# Refining a nanobody against Sphingomonas thioredoxin

The target is thioredoxin from Sphingomonas: MTDLRDDEDFAALLAAAGDVPVVIDFWAPWCVPCKTMTPLAEALAADFAESTHFVKVDIDAAPELAARFGVRGVPTFLRLENGSETARLTGLTTRTRLAALFEGDAA

The starting binder is a nanobody (VHH) of 119 residues: EVQLLESGGGLVQPGGSLRLSCAASGRTSNIYRMAWFRQAPGKERELVSEIWSDGTTNYADSVKGRFTISRDNSKNTLYLQMNSLKPEDTAVYYCNAAVLLPGGAYAYWGQGTLVTVSS

This is the structural model for those sequences.
């Protein structure tokens, strides 16, 4: 959907989201596993659009955002609740585990 | 870990040529894509060219026909042949390698080499 570019975009997202959870897809154009996982994440984002915001970060375009969240490997999916990280998944994962991230059941 | 070291940058006149090199060391067997990026002062870093392990190459429109990317696997070295250089090509050029590991895909960067195209 929308790629965050910098800390200003991120701050605006948090202000707009309020109490709504945010899932972030950290990706890169050179990332082979992202070819599988990003379309799956986008489909899940559509399924949970009424309850969860979904955004993407290209780690080549926004290296400061990647560093802010300690993201080194891609794909990394990050769940934020009220600005705080509550869950994270890195690399290839199952549809069930990724869906749990959107639902808030990633335990 | 993968370490990347660029060389070959310098001052050249418009219309001239340079060949950049990037020596890769460390755990190089997992590299599946290498690339050159550049960043001019006040501008965003941009992809110049890339080469994949299957031999596929891509170029930014601004350099097509003038730049050629290649890789010598026996020396773990990436090259960028830059011909017909223009002042607009002035930038720091960065080598980049993408590595696939069990925990995901990772990028490694060199420290860059400066190319200045000026009379």
């Amino acid at each position: 959907m929308t790629d965050l570019r910098d800390d200003e975009d991120f701050a605006a997202l948090l202000a707009a989201a309020g109490d709504v959870p945010v899932v972030i897809d950290f990706w890169a154009p050179w990332c082979v596993p992202c070819k599988t996982m990003t379309p799956l994440a986008e489909a899940l984002a559509a399924d949970f659009a009424e309850s969860t915001h979904f955004v993407k970060v290209d780690i080549d375009a926004a290296p400061e955002l990647a560093a802010r969240f300690g993201v080194r490997g891609v794909p990394t999916f990050l769940r934020l609740e009220n600005g705080s990280e509550t869950a994270r998944l890195t690399g290839l994962t199952t549809r069930t585990r990724l869906a749990a991230l959107f639902e808030g059941d990633a335990a | 870990e993968v370490q990347l070291l660029e060389s070959g940058g310098g001052l050249v006149q418009p219309g001239g040529s340079l060949r950049l090199s990037c020596a890769a060391s460390g755990r190089t067997s997992n590299i599946y894509r290498m690339a050159w990026f550049r960043q001019a002062p006040g501008k965003e870093r941009e992809l110049v060219s890339e080469i994949w392990s299957d031999g596929t190459t891509n170029y930014a429109d601004s350099v097509k026909g003038r730049f050629t990317i290649s890789r010598d696997n026996s020396k773990n070295t990436l090259y960028l042949q830059m011909n017909s250089l223009k002042p607009e090509d002035t930038a720091v050029y960065y080598c980049n390698a993408a590595v696939l590991l069990p925990g995901g895909a990772y990028a490694y960067w060199g420290q860059g080499t400066l190319v200045t195209v000026s009379s």

Thioredoxins are small redox proteins that reduce disulfide bonds in other proteins. The site here takes in the target's W30 and C31, the helical residues V32 and P33 just after them, a loop running through R72, G73 and V74, and D60 in another loop. Numbering is sequential along each chain and follows no antibody scheme.

The starting nanobody gathers around target W30, using Y32 and R33 from its first binding loop (CDR1), W52 from CDR2, and A98, A105 and A107 from CDR3. CDR3 also reaches target P33 and the R72 to V74 loop, while framework residue R45 hydrogen-bonds to the backbone of target D60.

All structures and effects on binding here are computed, not measured, and reflect a prediction model's judgment of the interface. Each round makes one replacement in the parent, the best nanobody so far.

1. What happens when Y106L puts leucine in place of a CDR3 tyrosine? The replacement is predicted to be deleterious. In the parent, Y106 rests against target R72 and G73, but with leucine the model cannot place the nanobody reliably. A flat ring may lie along this loop better than a branched side chain can, though there are no trustworthy new contacts to confirm it.

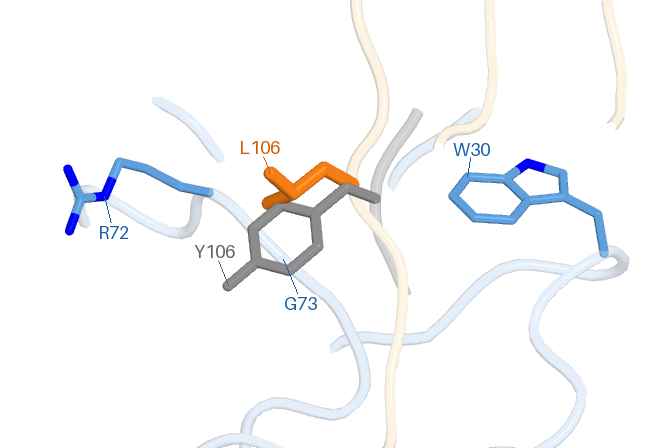
Y106L beside target W30, R72 and G73, with the old side chain in gray, the new one in orange and target residues in blue. In every panel, a dashed line is a polar contact in that particular model; the text follows the consensus of the predictions, so the two can differ.

2. How does the neighboring position respond to proline, in A105P? This is predicted to be strongly deleterious. Binder A105 sits against target W30 and C31, and its backbone hydrogen-bonds to that of target V74. The variant has no dependable binding geometry. Proline lacks an amide hydrogen and restricts the backbone, and either property could upset that pairing.

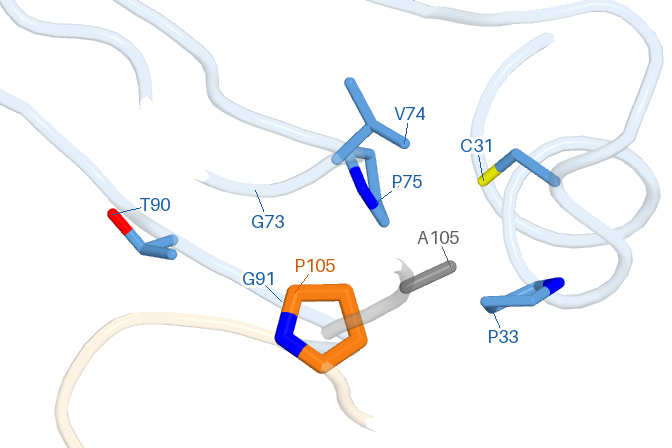
A105P with target residues including C31, P33, V74 and P75.

3. What about serine at the same spot, A105S? It too is predicted to be strongly deleterious, and the placement of the nanobody becomes uncertain. Serine keeps the backbone amide and adds only a hydroxyl to alanine. The space beside target W30 and C31 may be too tight for it, or may offer a buried polar group no partner.

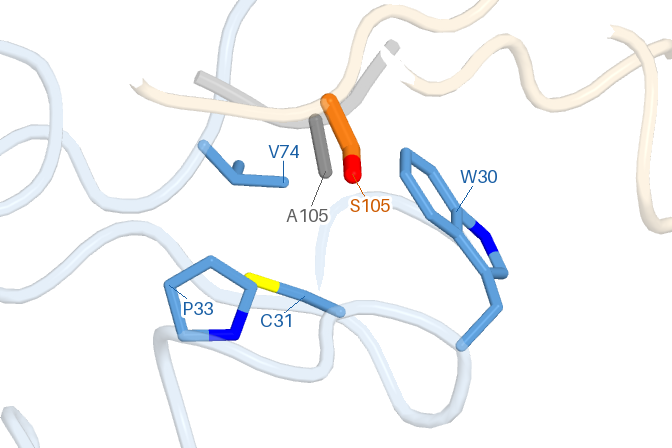
A105S next to target W30, C31, P33 and V74.

4. Can histidine stand in for tyrosine, in Y106H? The prediction is a strongly deleterious effect. The tyrosine's contact with target R72 and G73 gives way to a complex that cannot be modelled with confidence. Histidine is aromatic but smaller and more polar, which suggests that a ring alone is not enough here.

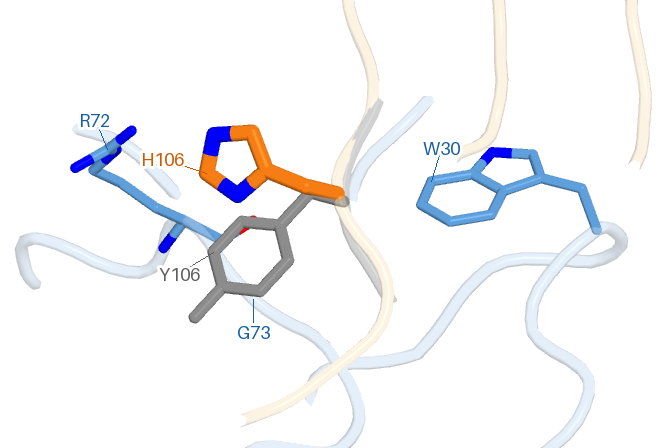
Y106H laid onto the parent's pose, near target W30, R72 and G73.

5. What does a larger nonpolar side chain do, in A105V? Valine is predicted to be strongly deleterious. Alanine fits against target W30 and C31 while pairing with V74, whereas the variant finds no convincing fit. Since nonpolar valine fares as poorly as serine, size looks a likelier problem than polarity.

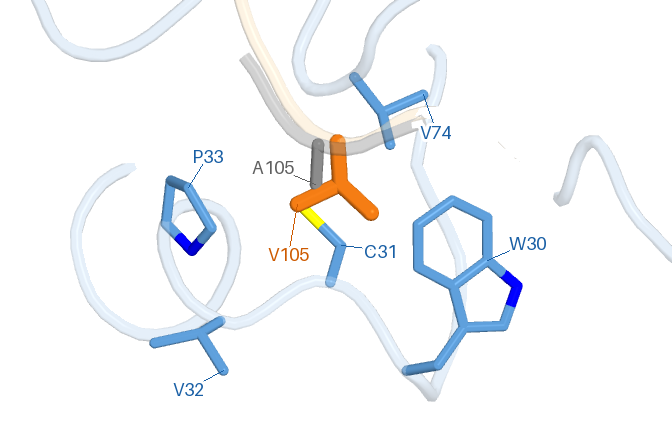
A105V superimposed on the parent's pose, with target W30 to P33 and V74.

6. How does A107T, further along CDR3, affect the design? It is predicted to be deleterious. Threonine keeps alanine's contact with target W30 and adds a backbone hydrogen bond to target R72. Elsewhere, binder R33 gains a salt bridge to target D60, and binder R45 meets target P63. However, binder Y32, L100 and A105 lose their packing against target V32, P33 and C31 respectively, and binder E44 comes near the similarly charged target D6. The lost packing and the repulsion may outweigh the new bonds, and the parent stays.

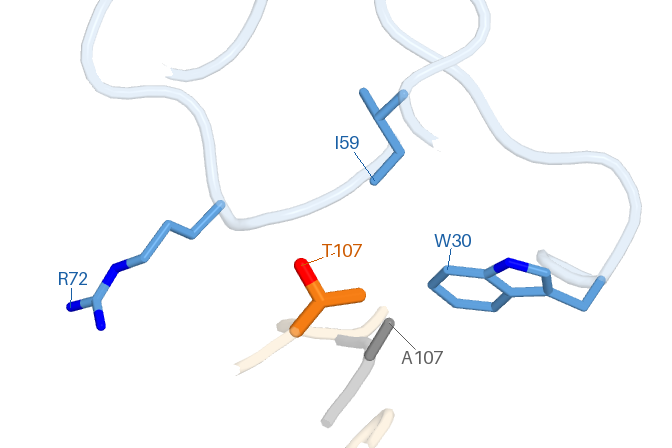
A107T alongside target W30, I59 and R72.

7. Does isoleucine suit position 105, in A105I? No, the replacement is predicted to be strongly deleterious, with no reliable model of the bound state. Isoleucine branches right beside the backbone, as valine does, and that bulk could hold the nanobody's main chain away from target V74.

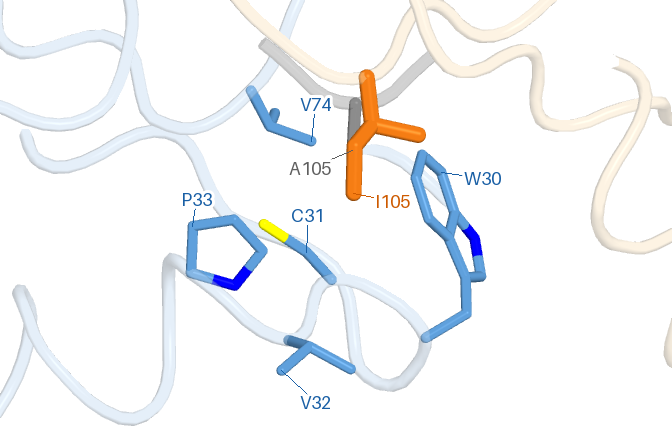
A105I among target W30, C31, V32, P33 and V74.

8. What does a charge do there, in A105E? Again the effect is predicted to be strongly deleterious, and the new contacts cannot be read with any confidence. In the parent's arrangement, glutamate would bring both length and charge to the largely nonpolar spot by target W30 and C31. The starting design remains the parent.

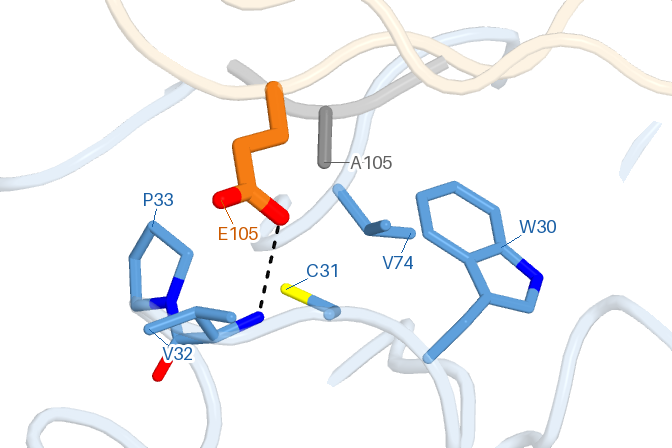
A105E in the vicinity of target W30 to P33 and V74.

9. And if A105G removes the side chain altogether? This is predicted to be strongly beneficial, and the variant becomes the parent. Glycine gives up the packing against target W30 and C31 but keeps the backbone hydrogen bond to V74. The wider interface shifts as well: binder R33 forms a salt bridge with target D60, framework F37 settles against that same aspartate, and framework E44 pairs with target R5. Binder Y32 loses its hydrogen bond to target W30 and its close packing with W30 and V32. A plausible reading is that even alanine's methyl group crowds the site, and that removing it lets the nanobody seat differently. Glycine's backbone freedom may also help.

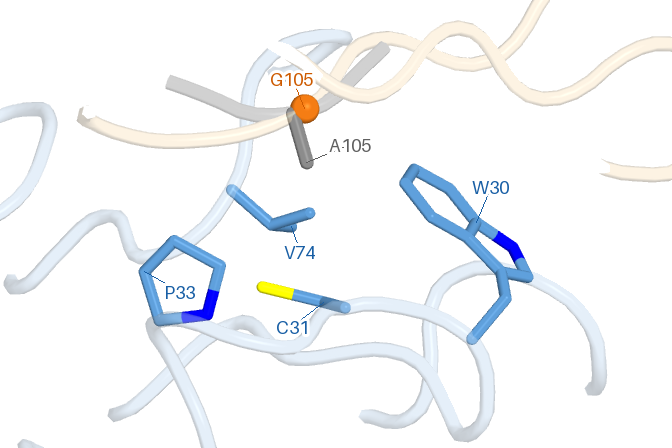
A105G shown with target W30, C31, P33 and V74.

10. With G105 in place, what follows from Y108P? The replacement is predicted to be strongly deleterious. In the new parent, CDR3 residue Y108 leans on target R72, while the proline variant has no well-defined position on the target. Loss of the ring and a constrained backbone are both possible causes, and this round cannot separate them.

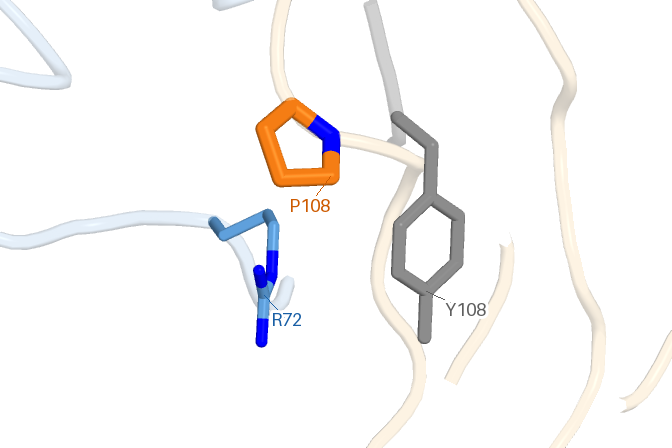
Y108P laid onto the parent's pose beside target R72.

11. What comes of putting a large ring in the middle of CDR3, with P102Y? The predicted effect is deleterious. Binder P102 only grazes target P33, and tyrosine finds no consistent partner, although binder A107 gains packing against target W30. These contacts do not explain the result well. Proline may matter for the shape it gives the loop.

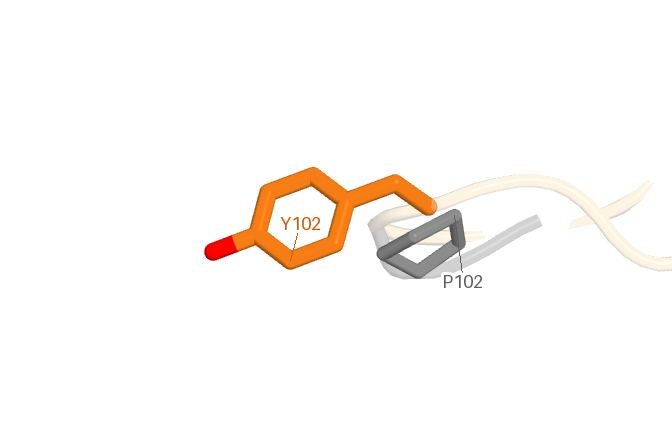
P102Y, with no target residue near enough to be drawn.

12. How does proline fare at position 106, in Y106P? It is predicted to be strongly deleterious. The parent's tyrosine lies against target G73, and without it the model reaches no firm arrangement. Proline removes the ring and may also distort the backbone next to binder G105, which pairs with target V74.

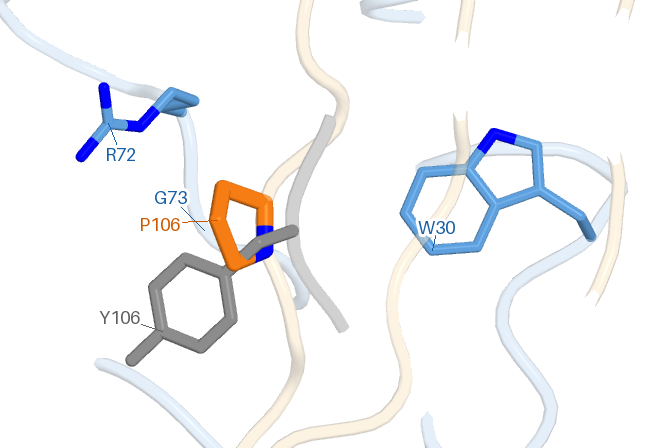
Y106P overlaid on the parent's pose, with target W30, R72 and G73.

13. What is the effect of dropping a hydroxyl in CDR1, with Y32F? This replacement is predicted to be deleterious. Binder Y32 makes only glancing contact with target W30 and V32 in this parent. Phenylalanine packs more fully against W30, and binder A107 gains contact there too, so the contacts offer no clear reason for the decline. Extra packing on this tryptophan does not guarantee a better prediction.

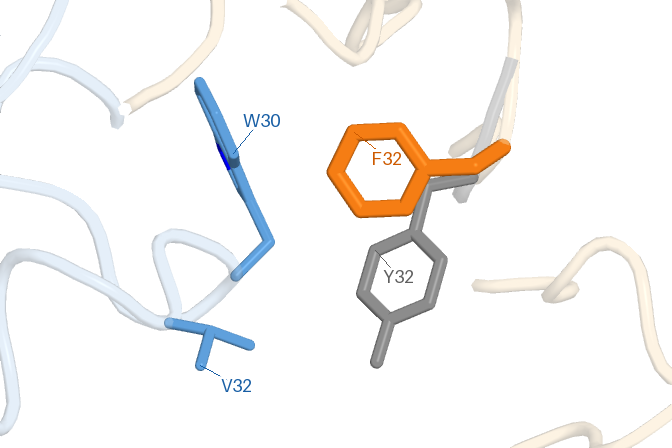
The binder's Y32F near target W30 and V32.

14. Can tryptophan take over from the adjacent arginine, in R33W? The swap is predicted to be strongly deleterious, leaving the binding mode unresolved. Binder R33 lies against target W30 while its positive end forms a salt bridge with target D60. Tryptophan cannot supply that charge, and its rigid ring may fit poorly where the flexible arginine runs.

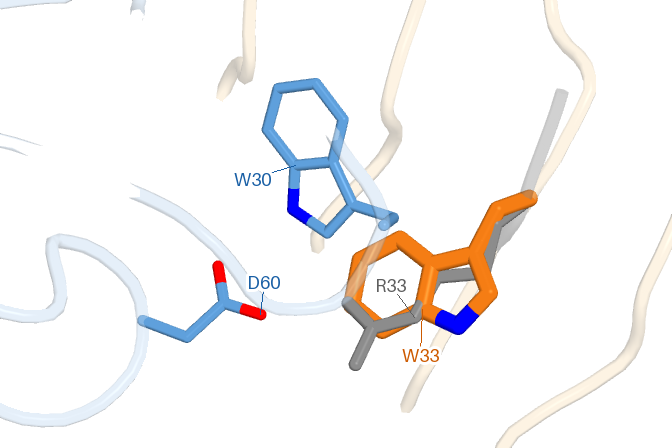
The binder's R33W placed on the parent's pose, with target W30 and D60.

15. Does the hydroxyl removed by Y106F matter? Apparently little, as the replacement is predicted to be neutral. Tyrosine contacts target G73 in the parent, and phenylalanine contacts both R72 and G73. Set beside leucine, histidine and proline, this points to the six-membered aromatic ring as the useful feature. The parent keeps Y106.

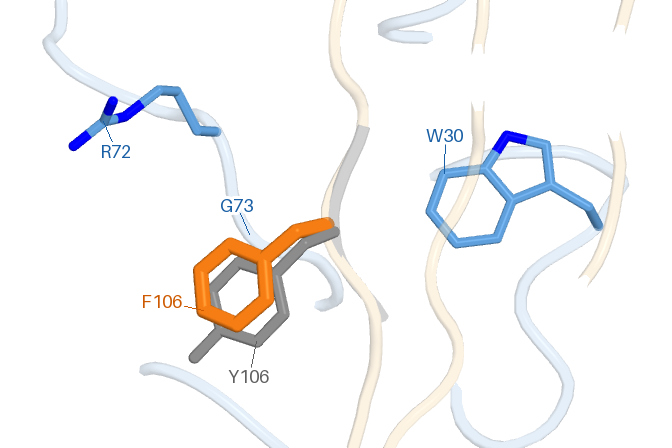
Y106F next to target W30, R72 and G73.

16. What happens when L100F makes a CDR3 leucine aromatic? Phenylalanine is predicted to be strongly deleterious here. Binder L100 nestles against target V32, a natural match of aliphatic side chains, whereas F100 holds no lasting contact with the target. Binder A107 gains packing on target W30, which does not compensate. The ring may be too large or too flat to sit where leucine does.

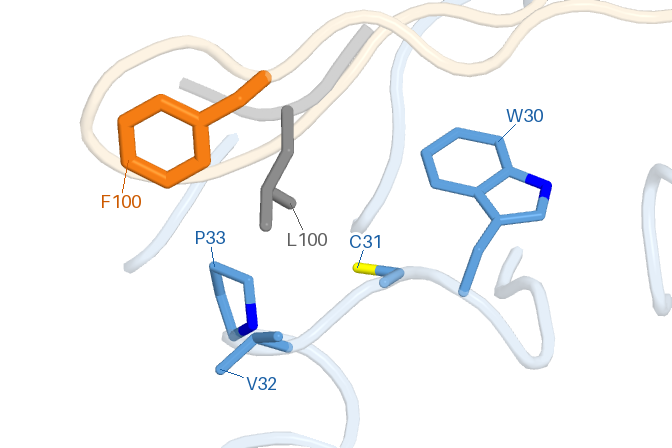
L100F with target W30, C31, V32 and P33.

17. How does a smaller ring in CDR2 fare, with W52Y? It is predicted to be beneficial, and Y52 joins G105 in the parent. Binder W52 packs against target W30, while the tyrosine merely brushes it, so the contacts alone do not account for the gain. One possibility is that less bulk eases the fit of the other binder residues around W30.

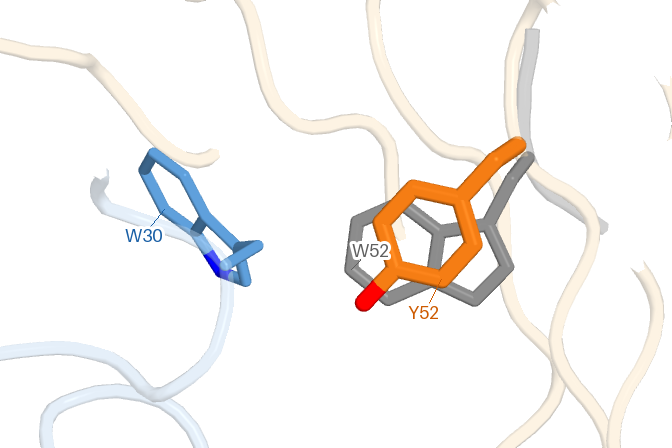
W52Y beside target W30.

18. What does G104I do by adding a side chain right next to G105? The replacement is predicted to be beneficial and is carried forward. Binder G104 only skims target P33, V74 and P75, whereas isoleucine packs against target G73 and G91. Glycines leave their backbone exposed, and the isoleucine probably helps by covering this open patch of the target.

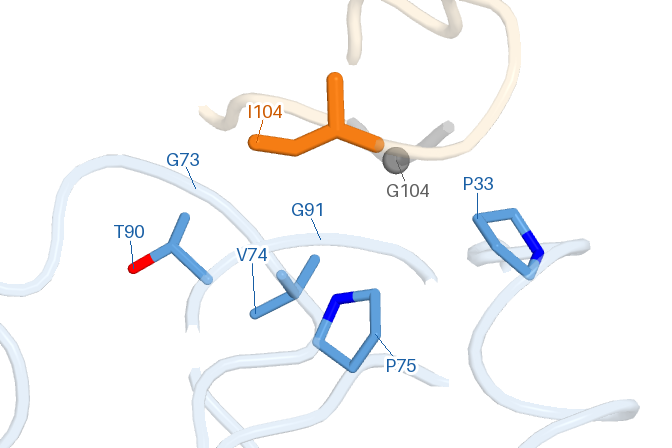
G104I with target P33, G73, V74, P75, T90 and G91.

The best design overall combines A105G, W52Y and G104I, and its confidently modelled interface is predicted to be far better than the starting one. Its sequence is: EVQLLESGGGLVQPGGSLRLSCAASGRTSNIYRMAWFRQAPGKERELVSEIYSDGTTNYADSVKGRFTISRDNSKNTLYLQMNSLKPEDTAVYYCNAAVLLPGIGYAYWGQGTLVTVSS

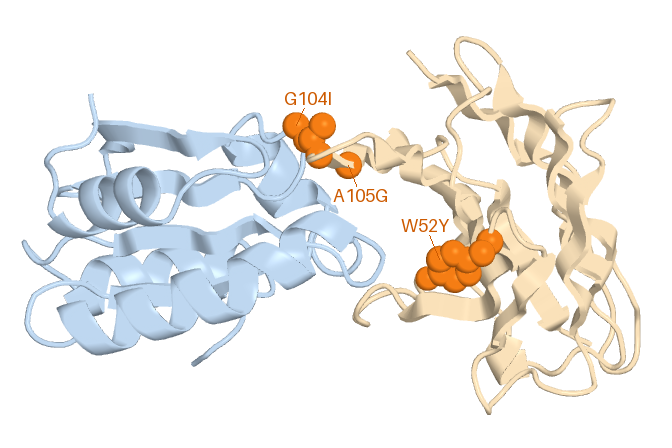
The whole final complex, with the target in pale blue, the binder in pale orange and the side chains that differ from the start as orange spheres.

So what does this thioredoxin want from a binder? The predictions favor a CDR3 that comes close enough to pair backbone with backbone, binder G105 with target V74 and binder G103 with target L92. Glycine is preferred at 105 over every side chain tried. Its neighbors supply the packing, with isoleucine at 104 over target G73 and G91, and tyrosine or phenylalanine at 106 along target R72 and G73.

Around target W30, the favored design places R33, Y52 and A98, with tyrosine preferred to tryptophan at 52 and the arginine also reaching target D60. Binder L100 gives target V32 an aliphatic partner. The framework extends the modelled interface through complementary charges, E44 with target R5 and R45 with target E64, and through packing, F37 and W109 against target D60, and R45 and W109 against target P63.

The predictions argue against bulk at binder position 105, proline at 106 or 108, leucine or histidine at 106, phenylalanine at 100 and tryptophan at 33. They also favor keeping Y32, P102 and A107 over the replacements tried, even where those replacements add a contact.